The target was a YCII-related domain-containing protein from Mycoplasmatota.

Target sequence, possibly a single domain: MKTFIYQLKLDPRLYDNHAWTDEGKKAVECHYIRLKEDFEKGIIIHVGRTEDPTYDGFGIVVFNALSIEEAKAYMLDDPAVKGGQMTAKVFPYKQAFHQ

Starting nanobody, numbered sequentially along the chain: QVQLQESGGGLVQAGGSLRLSCAASGNTLSSYTMGWYRQAPGKERELVASITTSGRTKYADSVKGRFTISRDNAKNTVYLQMNSLKPEDTAVYYCAAMQPLTVGGEPSIGAYITYWGQGTQVTVSS

The predicted pose of the binder on its target:
Amino acid sequence: MKTFIYQLKLDPRLYDNHAWTDEGKKAVECHYIRLKEDFEKGIIIHVGRTEDPTYDGFGIVVFNALSIEEAKAYMLDDPAVKGGQMTAKVFPYKQAFHQ
Amino acid sequence: QVQLQESGGGLVQAGGSLRLSCAASGNTLSSYTMGWYRQAPGKERELVASITTSGRTKYADSVKGRFTISRDNAKNTVYLQMNSLKPEDTAVYYCAAMQPLTVGGEPSIGAYITYWGQGTQVTVSS
């Protein structure tokens, strides 16, 4: 197992409440549920976001996978990425210190 | 849901000052990060200033040292003090209230929802 991180960015158009649809909100709900369940299963090490609601804000998912190819597939299967509410980029990741 | 109404816009000569106000109804502002955005004709809406629930501020480089954002939670109002105004500051100014999107009773991770005011015109003449 190797550790990876994917960074999530909200689609710039969704910084307008009128651009949100019920389908988009549902995708974000499914994204939250998937992350919570995979954290409880031990697949995900840490999930968080910056508390910046502007374009500078982002979320992170730190998780284990067998390869970069598997990690990318996992990221692309995220419901908010699939639905287009968020964009994401995955990187190999080194946990230096953690609790 | 929160409704926002801006006021205080108008015509001002370059070098002058204006103070914009944004009054909220339908909810309190205490749980929102508040922002001022502006949009000039033919341009995209851009962040001018923001202030977090704890009072931490952020400014666009083009307005640093000239503009000051503040909030008064007791009056449910946010302000933008604009000094040393330039013709380039001419735009419609929008108040924004921003917080995490809540789904299923939980704050989302990485998603924010933004509520916008109607906008107020600021015109800076030379």
């Amino acid at each position: 197992m190797k550790t990876f991180i994917y960074q999530l960015k909200l689609d710039p158009r969704l910084y307008d409440n009128h651009a949100w649809t019920d389908e988009g909100k549902k995708a974000v709900e499914c994204h939250y549920i998937r992350l919570k369940e995979d954290f409880e299963k031990g697949i995900i090490i840490h999930v968080g976001r910056t508390e910046d609601p502007t374009y500078d804000g982002f979320g992170i998912v730190v998780f284990n996978a067998l390869s970069i190819e598997e990690a990318k597939a996992y990221m692309l299967d995220d419901p908010a990425v699939k639905g287009g509410q968020m964009t994401a980029k995955v990187f190999p990741y080194k946990q230096a210190f953690h609790q | 849901q929160v409704q926002l109404q801006e006021s205080g816009g108008g015509l001002v000569q370059a070098g002058g000052s204006l103070r914009l106000s944004c009054a909220a109804s339908g909810n309190t502002l205490s749980s929102y990060t508040m922002g001022w955005y502006r949009q000039a004709p033919g341009k995209e809406r851009e962040l001018v200033a923001s202030i977090t629930t704890s009072g931490r501020t952020k400014y666009a480089d083009s307005v640093k040292g000239r503009f000051t954002i503040s909030r008064d939670n007791a009056k449910n109002t946010v302000y933008l003090q604009m000094n040393s105004l330039k013709p380039e500051d001419t735009a419609v100014y929008y108040c924004a209230a921003m917080q995490p999107l809540t789904v299923g009773g939980e704050p989302s991770i990485g998603a924010y929802i933004t509520y916008w005011g109607q906008g107020t015109q600021v015109t800076v003449s030379s």

All complexes were modelled, and the binding outcomes drawn from them were predictions rather than measurements.

## Round 1: I109V/I113H

In the I109V/I113H variant, predicted binding was weaker than in the starting design. In the binder's CDR3 loop, Ile109 had rested against target Tyr32 and Val47, its backbone hydrogen-bonded to His31, while Ile113 lay on target Asn17 and Trp20. Shortening one side chain and making the other polar may have eroded this packing, but the variant could not be placed reliably and was dropped.

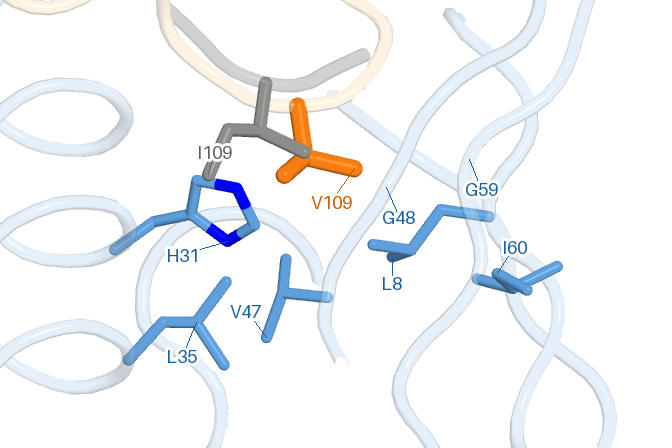
I109V near target His31, Leu35 and Val47, with the old side chain gray, the new one orange and target residues blue. Only one of the repeated predictions is pictured each time, with dashes for its possible hydrogen bonds; the description keeps to bonds found in a majority of the models.

## Round 2: G110Y

The G110Y variant's affinity was estimated to be lower than that of the starting design. Gly110 of CDR3 had only grazed target Leu10, Arg49 and Met86. No convincing complex emerged with tyrosine, perhaps because the loop needed glycine's small size or backbone freedom.

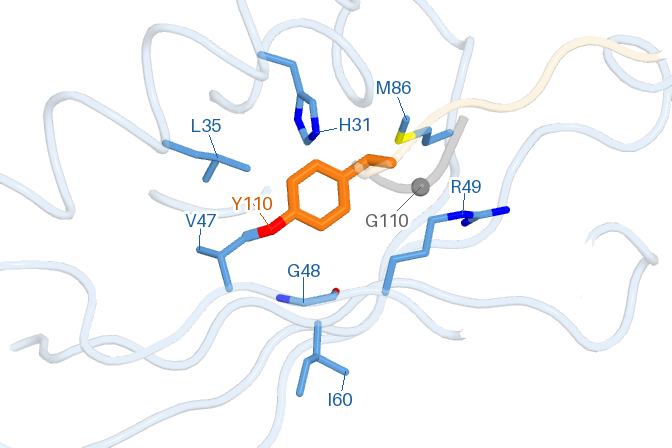
G110Y with target His31, Arg49 and Met86.

## Round 3: L101D/V103A

After L101D/V103A, the binder was expected to lose affinity relative to the starting design. In CDR3, Leu101 had covered target Trp20, Lys25 and Val28, and Val103 had touched target Glu29. The new contacts were uncertain, but aspartate would bring charge to a largely nonpolar patch, and alanine would offer less surface.

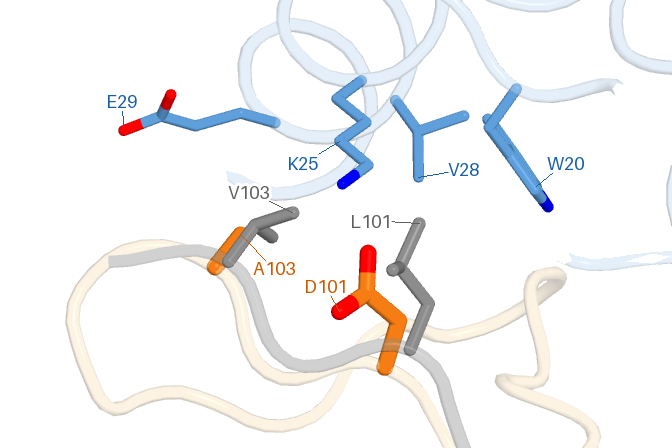
L101D/V103A with target Trp20, Lys25, Val28 and Glu29.

## Round 4: Y112F/T114I

For Y112F/T114I, the prediction was reduced binding. Binder Tyr112 had hydrogen-bonded to target Arg49 and leaned on Asp52 and Pro53, while binder Thr114 met target Tyr15 and paired backbones with Asn17. Each substitution removed a hydroxyl, although without a dependable model neither could be singled out.

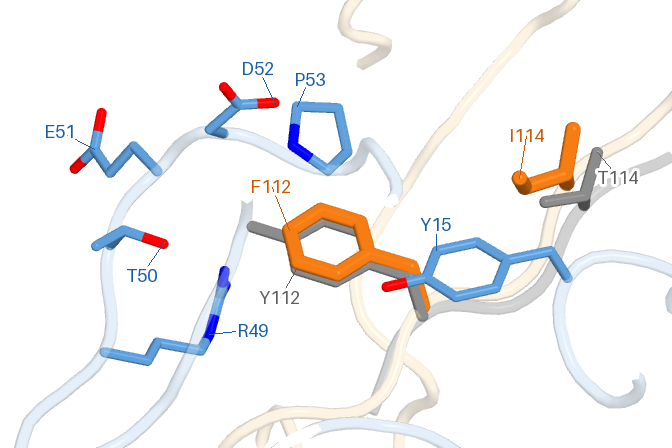
Y112F/T114I with target Tyr15, Arg49 and Pro53.

## Round 5: L101P/Y112F

Carrying L101P/Y112F, the nanobody was predicted to bind less readily than the starting design. Phenylalanine again lacked the hydroxyl for bonding to target Arg49, and proline may have bent CDR3 where leucine had met target Trp20 and Val28. How the altered loop sat remained unresolved.

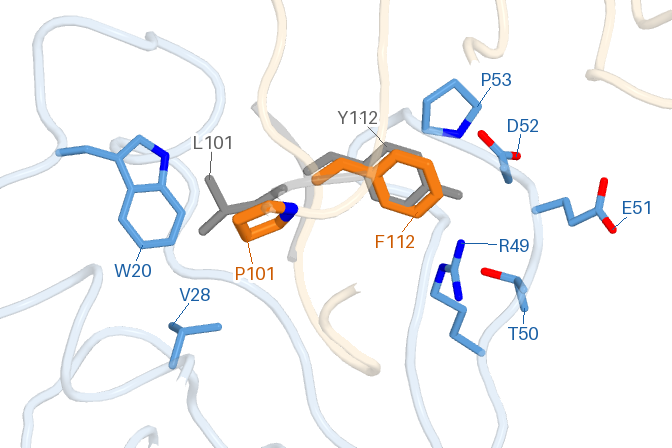
L101P/Y112F with target Trp20, Val28, Arg49 and Pro53.

## Round 6: K58H/G110T

In the K58H/G110T variant, the computed association was weaker than in the starting design, and its geometry was uncertain. Lys58 of CDR2 had formed salt bridges with target Asp52 and Asp56, which a shorter, mostly neutral histidine would struggle to keep. Branched threonine may also have crowded the space around binder position 110.

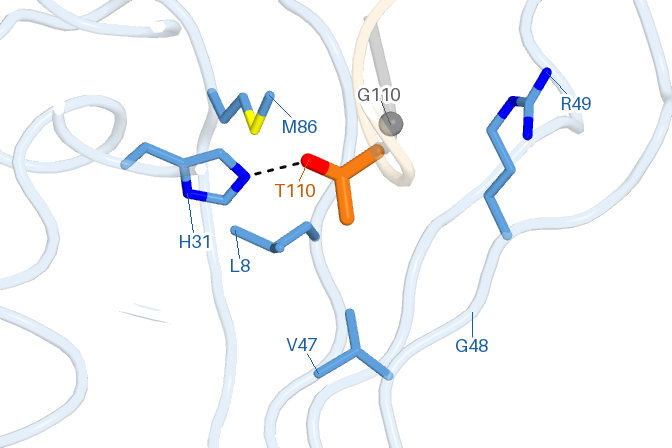
G110T with target His31, Arg49 and Met86.

## Round 7: K58Y/E106M

The K58Y/E106M variant's estimated affinity fell below that of the starting design. Tyrosine removed the positive charge facing target Asp52 and Asp56, and methionine replaced a CDR3 glutamate that had lain against target Tyr32. Lost charge pairing was a plausible cause, though no reliable complex was available to support it.

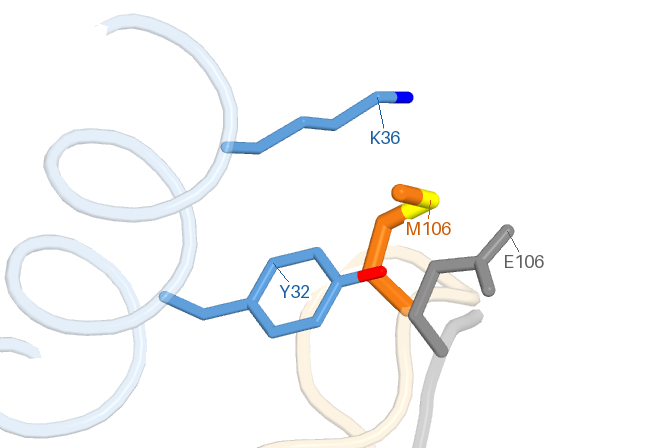
E106M with target Tyr32 and Lys36.

## Round 8: G110D/Y115F

After G110D/Y115F, the binder showed a predicted loss in affinity and no well-defined placement. Phenylalanine preserved the ring of binder Tyr115, which had contacted target Asn17. Aspartate was the more drastic change, and its charge may have been costly near target Leu10 and Met86 despite the neighbouring Arg49.

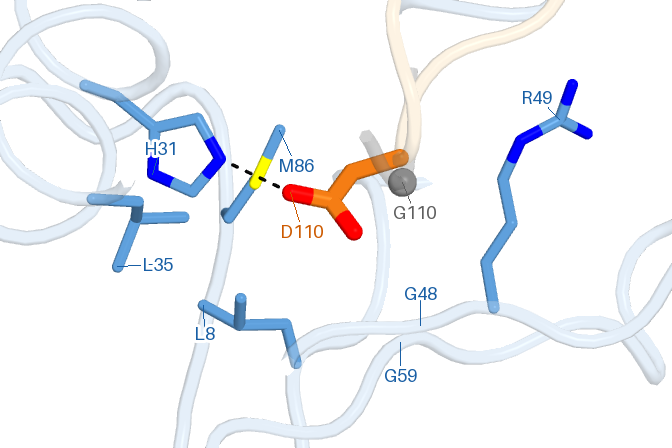
G110D with target Leu8, Arg49 and Met86.

## Round 9: S108N/I113N

The prediction for S108N/I113N was poorer binding than in the starting design. Binder Ser108 had bonded to target Arg49 through its backbone, as asparagine could in principle also do. Asparagine at binder position 113, however, would offer target Trp20 less nonpolar surface. The model was too uncertain to test either idea.

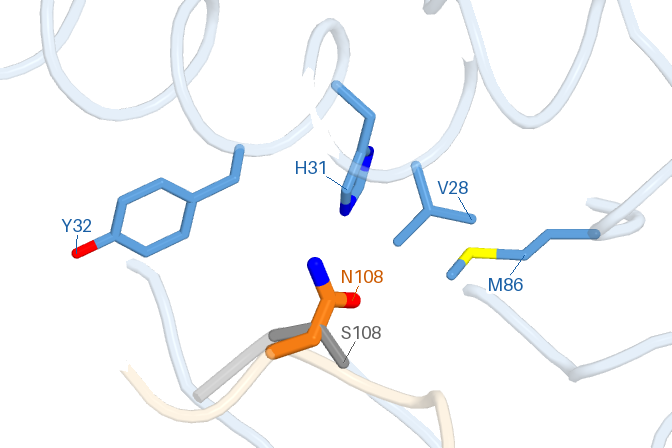
S108N with target Val28, His31 and Tyr32.

## Round 10: G104Q/Y115A

With G104Q/Y115A, the nanobody was expected to engage the target less readily, and it found no clear orientation. Binder Gly104 had only brushed target Glu29, so its value may have lain in shaping CDR3. Alanine removed the binder ring beside target Asn17.

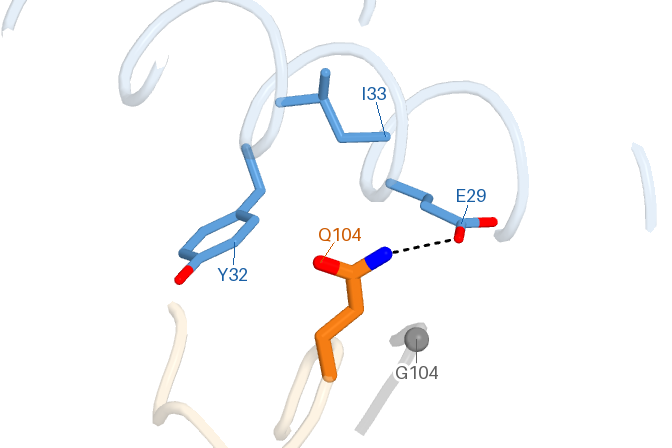
G104Q with target Glu29, Tyr32 and Ile33.

## Round 11: S50N/G104E

In the S50N/G104E variant, modelled binding was weaker than in the starting design, which remained the best design so far. Ser50 of CDR2 had made only glancing contact with target Thr54. Glutamate at binder position 104 might have repelled target Glu29 or, like glutamine, restricted the loop, but its contacts could not be established.

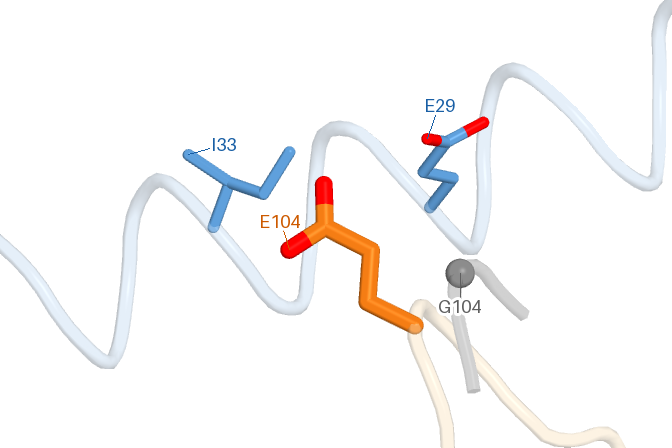
G104E with target Glu29 and Ile33.

## Round 12: M98F

The M98F variant's affinity was estimated to be higher than that of the starting design, and the substitution was carried forward. Met98 of CDR3 had contacted target Pro53, whereas phenylalanine reached both Pro53 and Thr54. Aromatic rings often stack well on proline, and this fit apparently outweighed the loss of packing between binder Pro100 and target Arg49, and between binder Tyr112 and target Asp52.

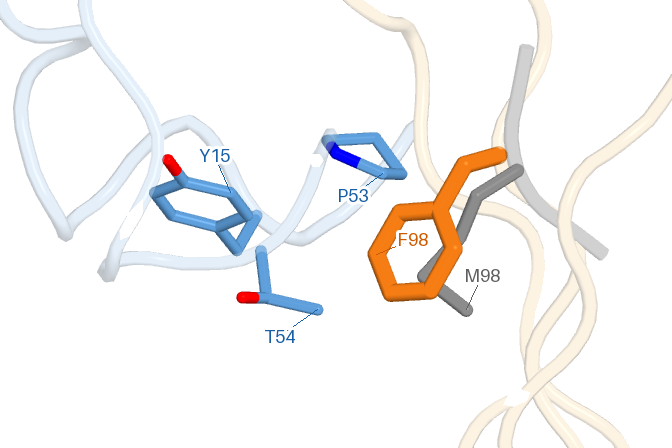
M98F with target Tyr15, Pro53 and Thr54.

## Round 13: L101F/S108A

After L101F/S108A, the binder showed a predicted gain in affinity over the M98F design, and both substitutions were kept. Phe101 met the same target residues as leucine (Trp20, Lys25 and Val28), but with a broader, aromatic face. Ala108 retained the backbone hydrogen bond to target Arg49 and added packing against Tyr32.

Nearby, binder Ile109 gained contact with target Gly48 and recovered its backbone bond to His31, while binder Ala111 lost touch with target Val28. Closer nonpolar packing was a reasonable explanation, though either substitution could have supplied it.

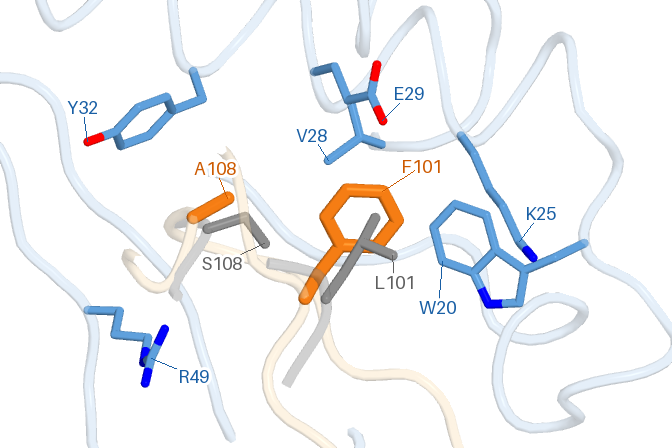
L101F/S108A with target Trp20, Val28, Tyr32 and Arg49.

## Round 14: F98R/P100W

For F98R/P100W, the prediction was sharply reduced binding compared with the best design so far. Arginine put a flexible, charged chain where the binder's ring had covered target Pro53 and Thr54. Tryptophan replaced a proline that scarcely reached target Arg49 but may have braced CDR3. No credible complex resulted.

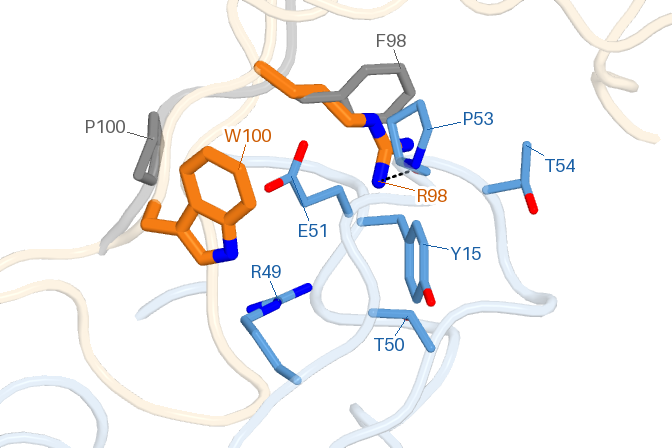
F98R/P100W with target Arg49, Pro53 and Thr54.

## Round 15: Y112E

Bearing Y112E, the nanobody was predicted to bind far less readily than the best design so far, in which Tyr112 lay against target Arg49 and Pro53. Glutamate might have seemed a natural partner for the arginine, yet the variant had no trustworthy placement. It probably gave up important ring packing while bringing negative charge close to target Glu51 and Asp52.

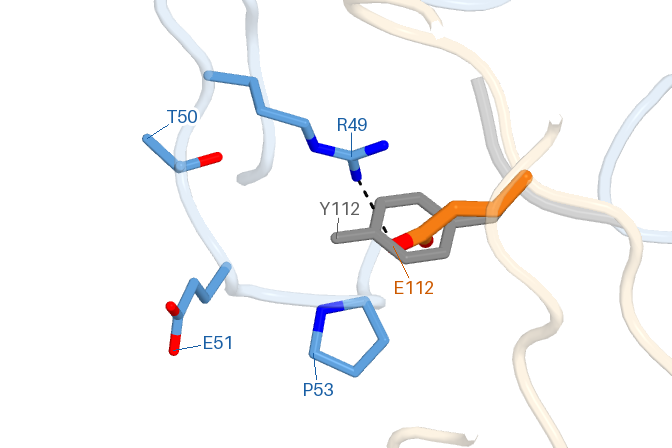
Y112E with target Arg49, Glu51 and Pro53.

## Round 16: T102Y/I113L

In the T102Y/I113L variant, predicted binding was stronger than in the best design so far, and both substitutions were retained. Binder position 102 made no consistent target contact before or after, and Leu113 lay on target Asn17 and Trp20 as isoleucine had. These local contacts did not explain the gain.

Elsewhere, binder Leu47 gained packing and Lys58 a hydrogen bond with target Thr54, and binder Phe98 reached target Tyr15. In exchange, binder Ala108 left target Tyr32, and target Asn17 lost its packing with binder Tyr115 and its backbone pairing with Thr114. The interface may have resettled as a whole.

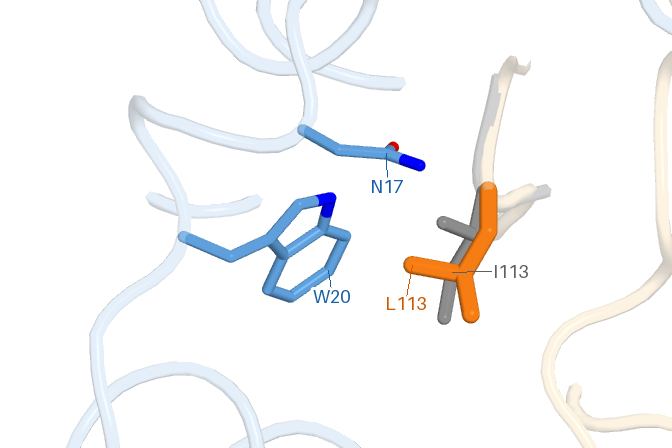
I113L with target Asn17 and Trp20.

## Round 17: F98N/Y112L

The F98N/Y112L variant's affinity was estimated to be much lower than that of the best design so far. Both binder rings had pressed on target Pro53, with Phe98 also touching target Tyr15 and Thr54, and Tyr112 hydrogen-bonding to target Arg49. Removing them together probably dismantled this cluster, and no dependable arrangement replaced it.

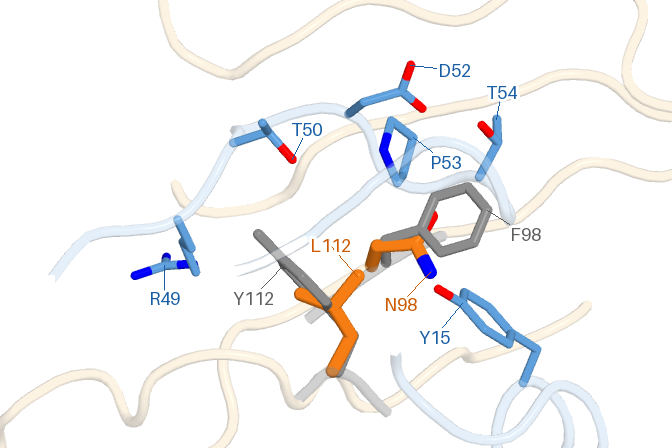
F98N/Y112L with target Tyr15, Arg49, Pro53 and Thr54.

## Round 18: P107W/G110L

After P107W/G110L, the binder showed a large predicted loss in affinity relative to the best design so far. Trp107 contacted target Arg49 as proline had, and Leu110 pressed against target Leu8, Lys9, Phe58 and Gly59, where glycine had merely skimmed Leu10, Arg49 and Met86.

Binder Glu106 gained a hydrogen bond to target Tyr32, but those from binder Lys58 to target Thr54 and from binder Ile109 to target His31 disappeared. The added bulk may have bought new contacts at the cost of displacing the loop.

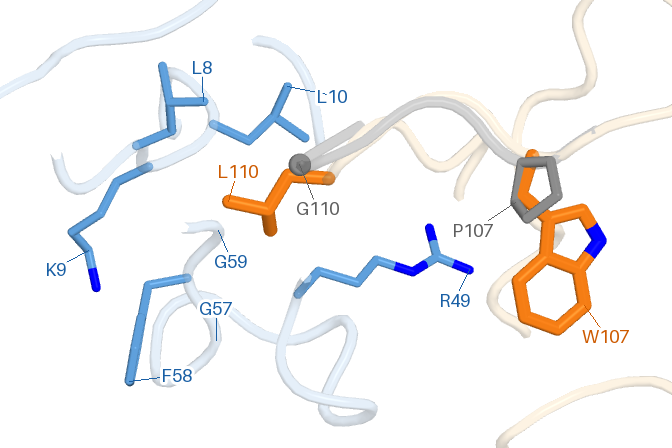
P107W/G110L with target Leu8, Lys9, Arg49 and Phe58.

## What the predictions favored

The best design overall came from round 16 and carried M98F/L101F/T102Y/S108A/I113L. Its predicted binding was far better than that of the starting design, with moderate confidence in the modelled interface.

Final sequence: QVQLQESGGGLVQAGGSLRLSCAASGNTLSSYTMGWYRQAPGKERELVASITTSGRTKYADSVKGRFTISRDNAKNTVYLQMNSLKPEDTAVYYCAAFQPFYVGGEPAIGAYLTYWGQGTQVTVSS

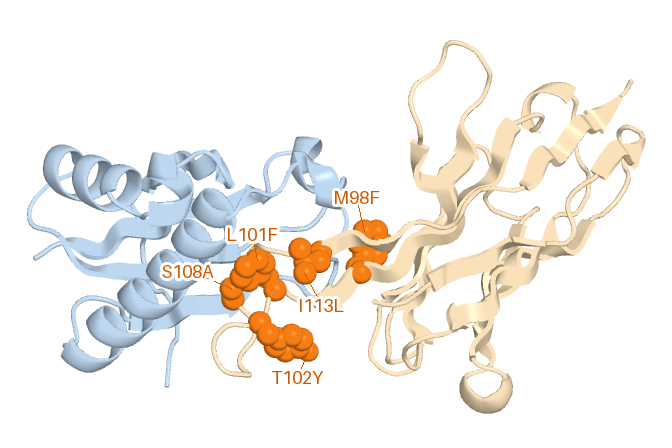
The final complex, with the target pale blue, the binder pale orange and the side chains that differ from the start as orange spheres.

The predictions favored an interface carried mainly by CDR3, with aromatic side chains at binder positions 98 and 112 around target Pro53. Single substitutions supported both, and Tyr112 also offered a hydrogen bond to target Arg49. Paired substitutions gave less direct support for nonpolar Phe101 and Leu113 against target Trp20, a small residue at 108, and Ile109 against target Leu35 and Val47, the last two positions also bonding through their backbones. The same kind of evidence favored a positive Lys58 opposite target Asp52 and Asp56.

The predictions disfavored variants that put polar or charged side chains at binder positions 98, 101 or 113, or that replaced Lys58 or Tyr112. Every variant that gave up binder Gly104 or Gly110 also fared worse, although only G110Y was tested alone. Sparse contact at a glycine was thus a poor guide to where a larger side chain would help.